# Minibinder design against a thioredoxin domain-containing protein

The target was a thioredoxin domain-containing protein from a Betaproteobacteria bacterium.

Target sequence: MSAALTPAQELTSMLKRAAARELVVVGFYTSHSCPWCVAVRREQLEPRLRSSDLPKVAIIEFDADSNVVFALPDGRRQTARQWAETLGFRLTPTLAALDRSAKPIVPPLVGYSSRDFYGAYLEEQIRRAQLYWQNLR

Starting binder, 83 residues: QHPSKKEKEELKNLFEELLKKVKGNKKLFKKLKDLPVYFDFLKHYKKLLKFMASEISKEEFEIIMQAYYGFKSQVEWTLKEMQ

Modelled complex:
């Protein structure tokens, strides 16, 4: 099982797998020059991805500093910054479980000020994503 | 580097404006008052007030800013769902 975050180019592929109920998809809007983004990745995301006995999740890296273009489910092609702007994400890090249109299922996790509770918030994001996909017809 | 007096004052005003907005709307406040993100917001507002006259590190100031924007994001989401 990979402990690495998933590149944004695989977004549509991962959402297809979520529709097949193989996993859930979480988006992580990040910048490599952002110390709090590094902290979230190291302390919360990588350890979660290493766990083999927790529900499967693809954590998609949306790199604010990348000019790489990826496809949205509706066929539009955007950079990570453009995707984030359409959703109103103003800060890195911002994390959200994604619906079939690559939009937040529940309110995003913004920043890292709630370090002690972040793990619980991440698991709630994942749980809500599981309910979303299970109830989608 | 340390945030300036002006930067601390501006952030303090942001906290107070958002708190006033939330507490001035009973339906909104009822939905938000028991959320951990609201507790985190209040905790960091109090910390900012404690350090208005003294120095605070750039890193701690950034954490306080994140607590503000985290709660602001929740308020915006909640208002949207109330419409």
């Amino acid at each position: 099982m990979s402990a690495a975050l998933t590149p944004a180019q695989e977004l549509t592929s991962m959402l297809k797998r979520a529709a097949a109920r193989e996993l859930v998809v979480v988006g992580f809007y990040t910048s490599h020059s952002c110390p709090w983004c590094v902290a979230v990745r190291r302390e919360q995301l990588e350890p979660r991805l290493r766990s083999s006995d927790l529900p499967k999740v693809a954590i998609i890296e949306f790199d604010a500093d990348s000019n790489v273009v990826f496809a949205l489910p509706d066929g539009r092609r955007q950079t990570a910054r453009q995707w984030a702007e359409t959703l109103g994400f103003r800060l890195t890090p911002t994390l959200a479980a994604l619906d079939r249109s690559a939009k937040p299922i529940v309110p995003p996790l913004v920043g890292y000020s709630s370090r002690d509770f972040y793990g619980a918030y991440l698991e709630e994001q994942i749980r809500r994503a599981q309910l979303y996909w299970q109830n989608l017809r | 580097q340390h945030p300036s007096k002006k930067e601390k004052e501006e952030l303090k005003n942001l906290f107070e404006e958002l708190l006033k907005k939330v507490k001035g709307n009973k339906k909104l406040f009822k939905k938000l008052k028991d959320l951990p993100v609201y507790f985190d917001f209040l905790k960091h507002y109090k910390k900012l007030l404690k350090f208005m006259a003294s120095e605070i590190s750039k890193e701690e100031f950034e954490i306080i800013m994140q607590a503000y924007y985290g709660f602001k994001s929740q308020v915006e989401w909640t208002l949207k769902e109330m419409q």

The target's site consisted mostly of loop residues (R90, L91 and P104 through S114), together with W36 and Y121 in helices. The binder met it mainly with helix 4, assisted by helix 3. All structures and effects on binding came from computational prediction, and none was measured. Each step swapped binder residues in the best design so far, called the reference.

## Step 1: H44E, W77F

H44 on helix 3 grazed target S113, while W77 on helix 4 lay against target P104, I105, V106 and P107. Compared with the reference, the binder carrying both swaps showed a predicted loss of affinity and was dropped. It could not be placed reliably. Phenylalanine may cover less of that nonpolar stretch, but the added charge could also have been responsible.

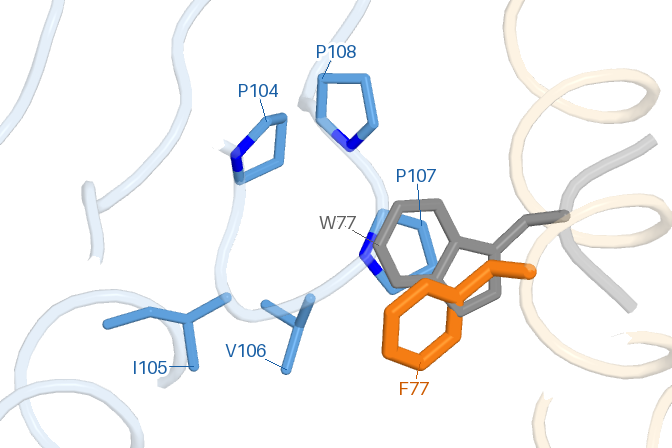
W77F beside target P104 to P108, with the old side chain gray, the new one orange and target residues blue. Only one of the repeated predictions is pictured each time, with dashes for its possible hydrogen bonds; the text goes by what most predictions agree on, which may be fewer bonds.

## Step 2: E62Q

E62 on helix 4 hydrogen-bonded to target W36. The E62Q form was predicted to perform worse than the reference and was set aside. Its position on the target was uncertain. A neutral amide may have accepted the indole's hydrogen bond less well in this background.

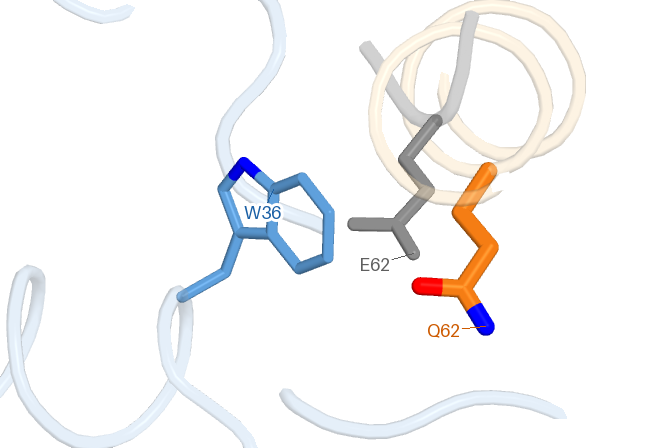
E62Q beside target W36.

## Step 3: G70F

G70, midway along helix 4, only brushed target V110. All told, the G70F variant was predicted to bind far more strongly and became the reference. The ring rested against target L109, V110 and Y121, probably filling a hydrophobic space that glycine had left empty.

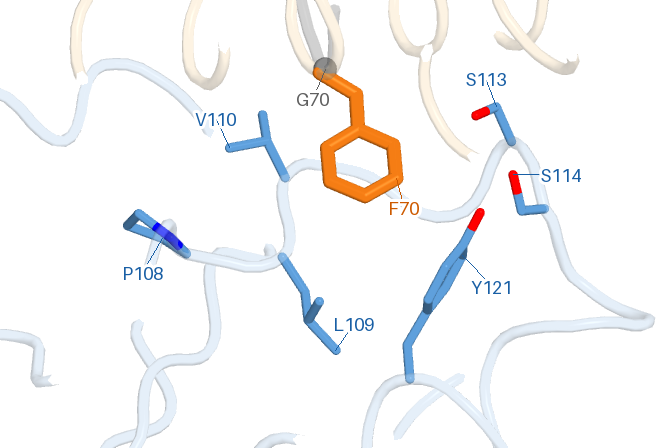
G70F with target L109, V110 and Y121.

## Step 4: H44Q, Q66M, F70A

H44 skimmed target S113, and F70 contacted target L109, V110 and Y121. Q66 on helix 4 lay against target W36 and G111 and hydrogen-bonded to the Y112 backbone. Versus the reference, the triple swap was predicted to bind far worse and was discarded. No dependable complex emerged. Losing the ring and the amide were both plausible causes.

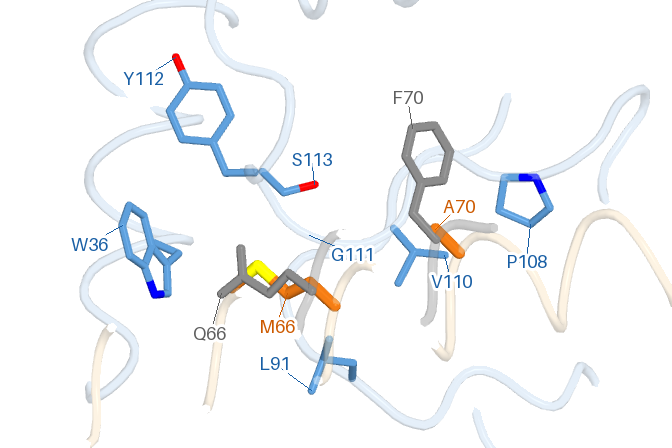
Q66M and F70A near target W36, V110, G111 and Y112.

## Step 5: E59R, A67L, E76Q

Along helix 4, E59 contacted target W36, A67 grazed target S113, and E76 formed a salt bridge with target R90. The binder carrying these swaps showed a large predicted loss of affinity and was dropped. Its placement was unresolved, so charge reversal, added bulk and removal of the bridging carboxylate all remained suspects.

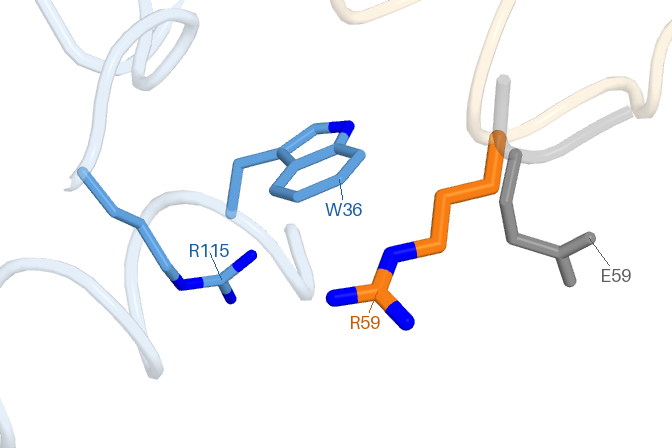
E59R near target W36 and R115.

## Step 6: H44D

H44 lightly touched target S113. The H44D form was predicted to perform worse than the reference and was not kept. Aspartate made no lasting contact. Binder D40 traded its hydrogen bond to target S113 for one to Y121, while binder Q66 gained contact with S113. A second carboxylate one turn from D40 may have disturbed that residue.

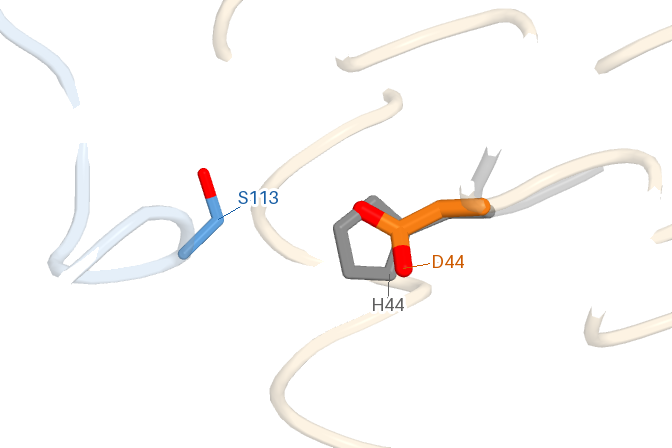
H44D beside target S113.

## Step 7: F70E

F70 sat against target L109, V110 and Y121. Overall, the F70E variant was predicted to bind far more weakly and was discarded. It had no trustworthy placement, probably because a charged group suited this hydrophobic patch poorly.

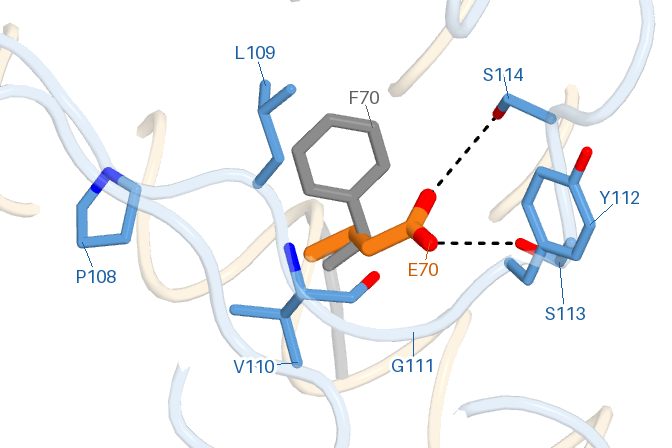
F70E near target L109, V110 and S113.

## Step 8: K46E, E62Q, Q74N

K46 on helix 3 had no lasting target contact. On helix 4, E62 hydrogen-bonded to target W36 and Q74 lay against target P107. Together the swaps were predicted to bind better than the reference, and all three were carried forward.

E46 remained free of steady contact, Q62 leaned on W36 without the hydrogen bond, and N74 still met P107. Binder E59 lost its close contact with W36. These changes did not explain the gain. Since E62Q alone had fared worse earlier, its effect may have depended on context, or its companions may have outweighed it.

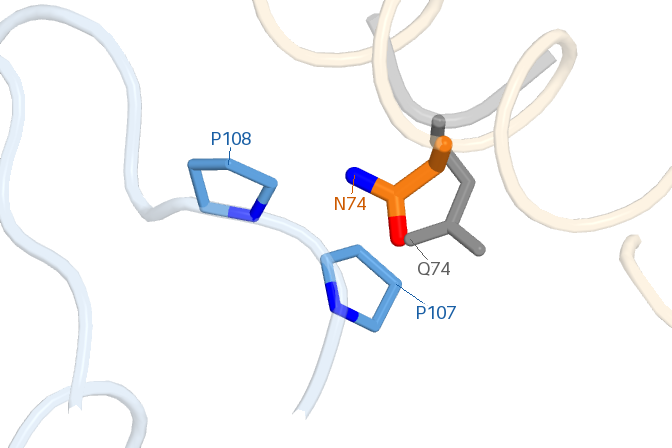
Q74N beside target P107 and P108.

## Step 9: K21L

K21 on helix 1 made no steady contact with the target. The binder carrying K21L showed essentially no change in predicted affinity, and the reference stayed. Leucine was equally uninvolved, which probably explained the result, although binder W77 lost a contact with target P108.

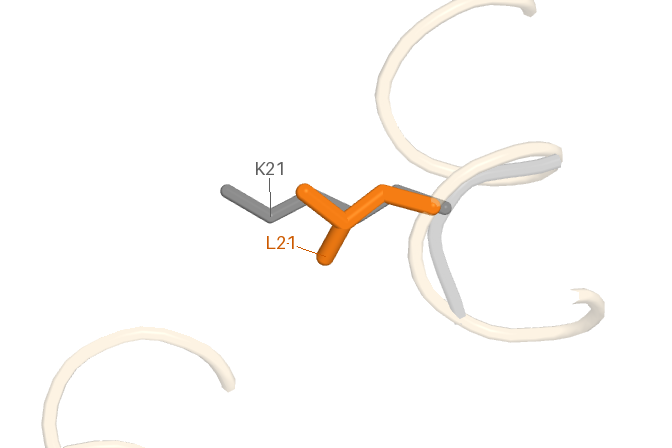
K21L, with no target residue close enough to be drawn.

## Step 10: Q66N

Q66 contacted target W36 and G111 and hydrogen-bonded to the Y112 backbone. The Q66N form was predicted to perform far worse than the reference and was dropped. Asparagine kept the hydrogen bond and lay against target G111, Y112 and S113, but no longer reached W36. Binder H44 also lost contact with S113. Glutamine's extra methylene apparently let it span both W36 and the loop.

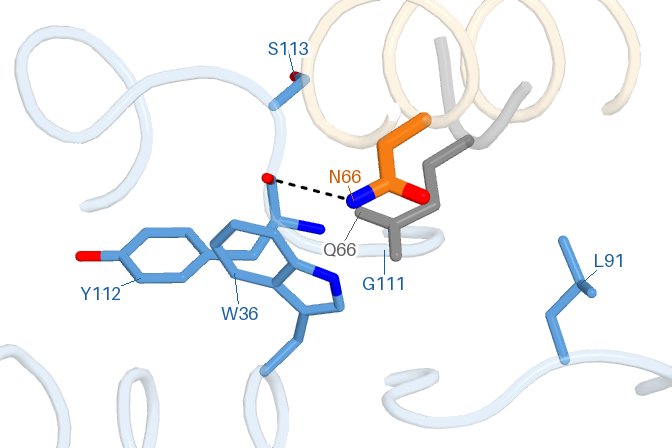
Q66N with target W36, G111, Y112 and S113.

## Step 11: D40E, F70Y, N74F

D40 on helix 3 hydrogen-bonded to target S113, F70 covered target L109, V110 and Y121, and N74 met target P107. Taken together, the swaps were predicted to weaken binding greatly and were discarded. The complex was not reliably modelled. Each swap enlarged an interface side chain, so crowding was possible at any of them.

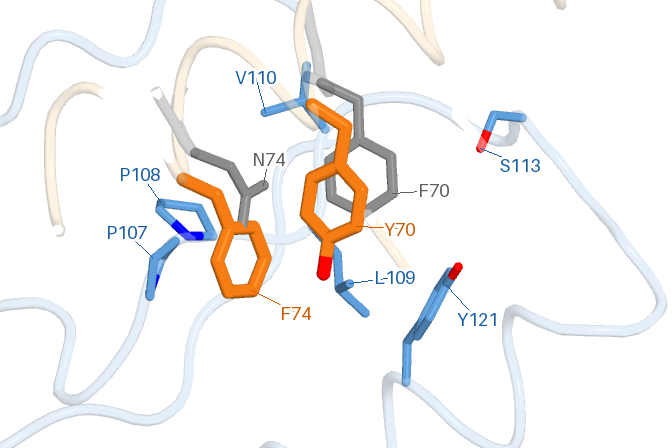
F70Y and N74F near target P107, L109, V110 and Y121.

## Step 12: I63L, F70Y

I63 on helix 4 rested against target W36 and S113, and F70 against target L109, V110 and Y121. Versus the reference, the pair was predicted to bind far worse and was set aside. No convincing arrangement was found. Leucine's different branching or tyrosine's hydroxyl could have spoiled the fit.

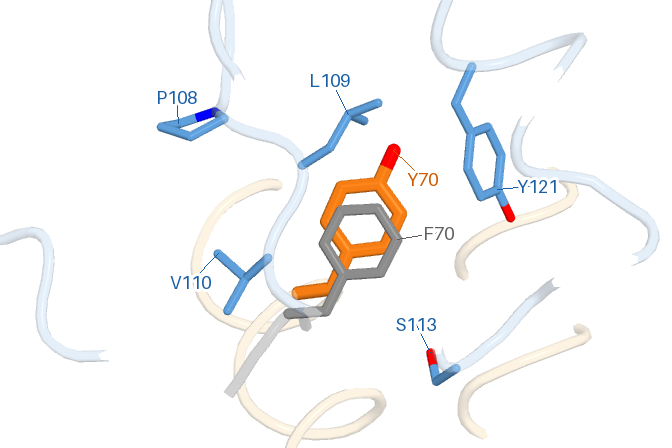
F70Y near target L109, V110 and Y121.

## Step 13: K72L, S73A

On helix 4, K72 held its positive charge close to target R90, and S73 grazed target P108 and V110. The binder carrying both swaps showed a predicted gain in affinity and became the reference.

L72 just brushed R90, and A73 lightly touched target P107, P108 and V110. Binder Y69 gained contact with R90 and the E76 salt bridge to R90 re-formed, while W77 lost contact with P108. Removing the like charge probably let R90 settle against the binder, and alanine may have suited its nonpolar neighbors. Neither swap was tested alone.

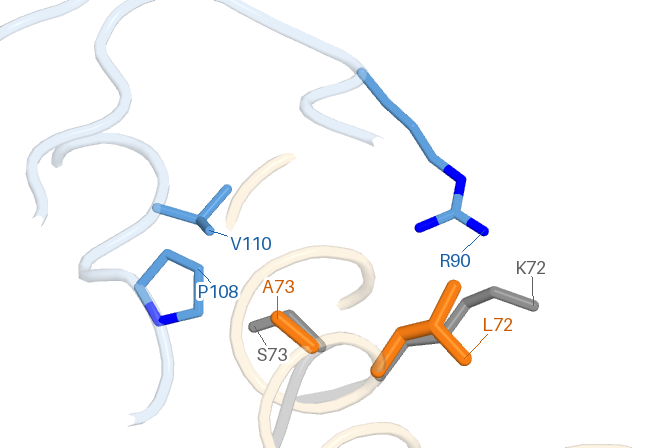
K72L and S73A with target R90, P108 and V110.

## Step 14: A67K, F70Y

A67 skimmed target S113, and F70 contacted target L109, V110 and Y121. The doubly swapped form was predicted to perform worse than the reference and was dropped.

K67 hydrogen-bonded to target S113 and S114, while Y70 kept L109 and V110 but lost Y121. Binder Q62, Q66 and L72 gained interactions with target W36, S113 and R90, respectively. However, binder V37 lost its backbone hydrogen bond to Y121, and D40 and H44 let go of S113. The new bonds apparently did not make up for loosening helix 3 and losing Y121.

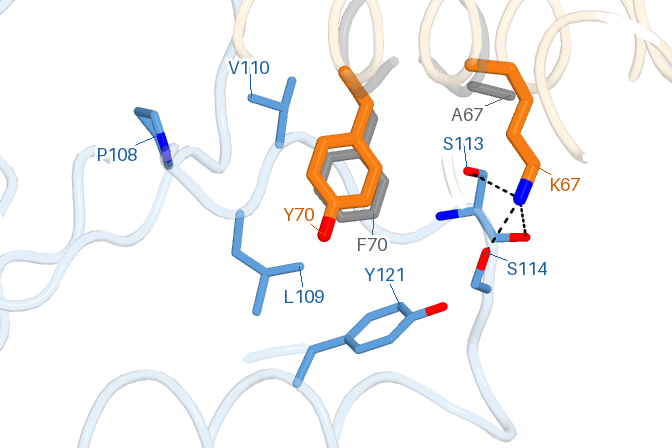
A67K and F70Y with target L109, V110, S113, S114 and Y121.

## Step 15: E59A, A73R

E59 grazed target W36, and A73 brushed target P107, P108 and V110. All told, this variant was predicted to bind more weakly and was not kept. A59 still grazed W36. R73 hydrogen-bonded to the target L87 backbone and lay against P108 and V110, and binder W77 regained P108. These added contacts did not explain the loss, though restoring a positive charge on the side facing target R90 may have contributed.

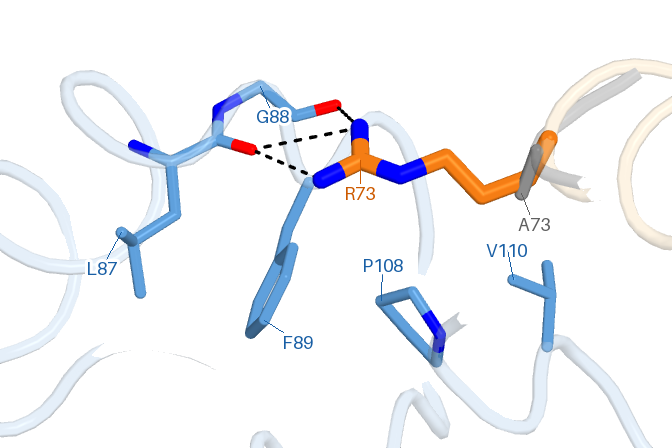
A73R with target L87, P108 and V110.

## Step 16: Q66V

Q66 linked target W36 and G111 with the Y112 backbone. Versus the reference, Q66V was predicted to bind far worse and was discarded. The binder could not be positioned with confidence. Valine offered neither glutamine's reach nor its amide, and probably could do neither job.

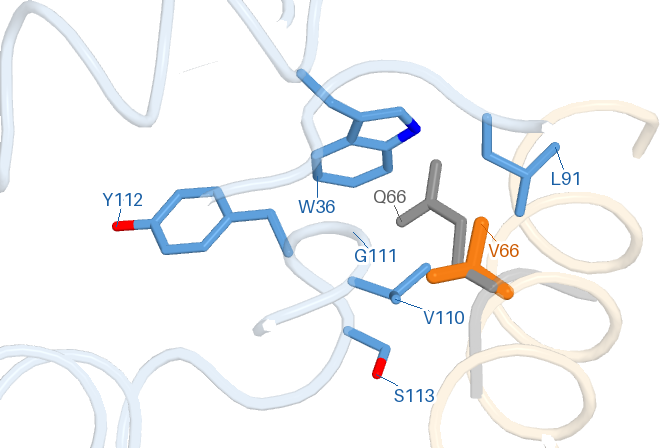
Q66V near target W36, G111 and Y112.

## Step 17: F70Y, E76F

F70 lay against target L109, V110 and Y121, and E76 formed a salt bridge with target R90. The binder carrying both swaps showed a large predicted loss of affinity and was dropped. Its placement was uncertain. Phenylalanine could not pair with the arginine's charge, and tyrosine may again have fitted poorly.

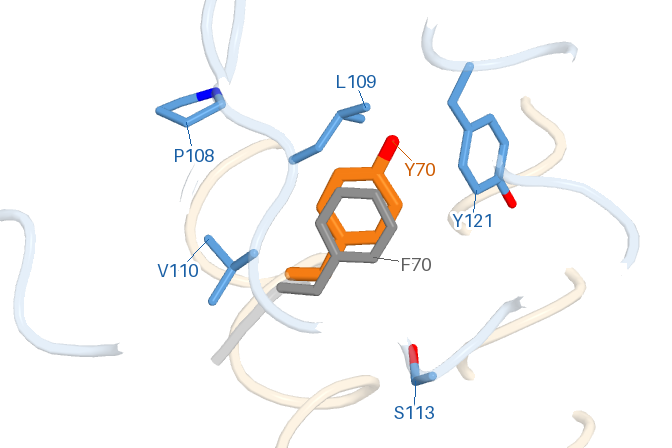
F70Y near target L109, V110 and Y121.

## The final design

The best design came from step 13 and carried K46E, E62Q, G70F, K72L, S73A and Q74N. It had a confidently modelled interface and was predicted to bind far better than the start.

Final sequence: QHPSKKEKEELKNLFEELLKKVKGNKKLFKKLKDLPVYFDFLKHYEKLLKFMASEISKEEFQIIMQAYYFFLANVEWTLKEMQ

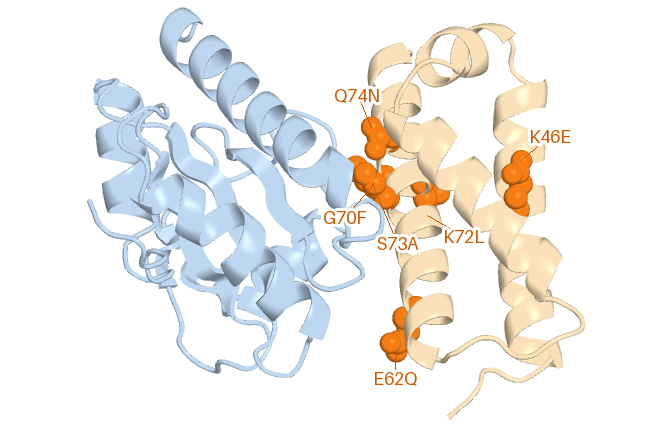
The final complex, with the target pale blue, the binder pale orange and side chains that differ from the start as orange spheres.

## What the target wants from a binder

The predictions most clearly favored phenylalanine at binder position 70, against target L109, V110 and Y121, and glutamine at 66, reaching both target W36 and the Y112 backbone. Glycine or glutamate at 70 and shorter side chains at 66 fared much worse. Every design with tyrosine at 70 also lost ground, though always alongside other swaps.

Near target R90, the predictions favored an acid at binder 76, with Y69 alongside and uncharged residues at 72 and 73, although that evidence came from combined swaps. Binder W77 and N74 covered the target's proline-rich stretch, and Q62 and I63 flanked target W36. On helix 3, P36 and V37 met target Y121, while D40 and H44 held target S113.

The predictions argued against an acid at binder 44, and against designs that gained hydrogen bonds through long basic side chains at 67 or 73.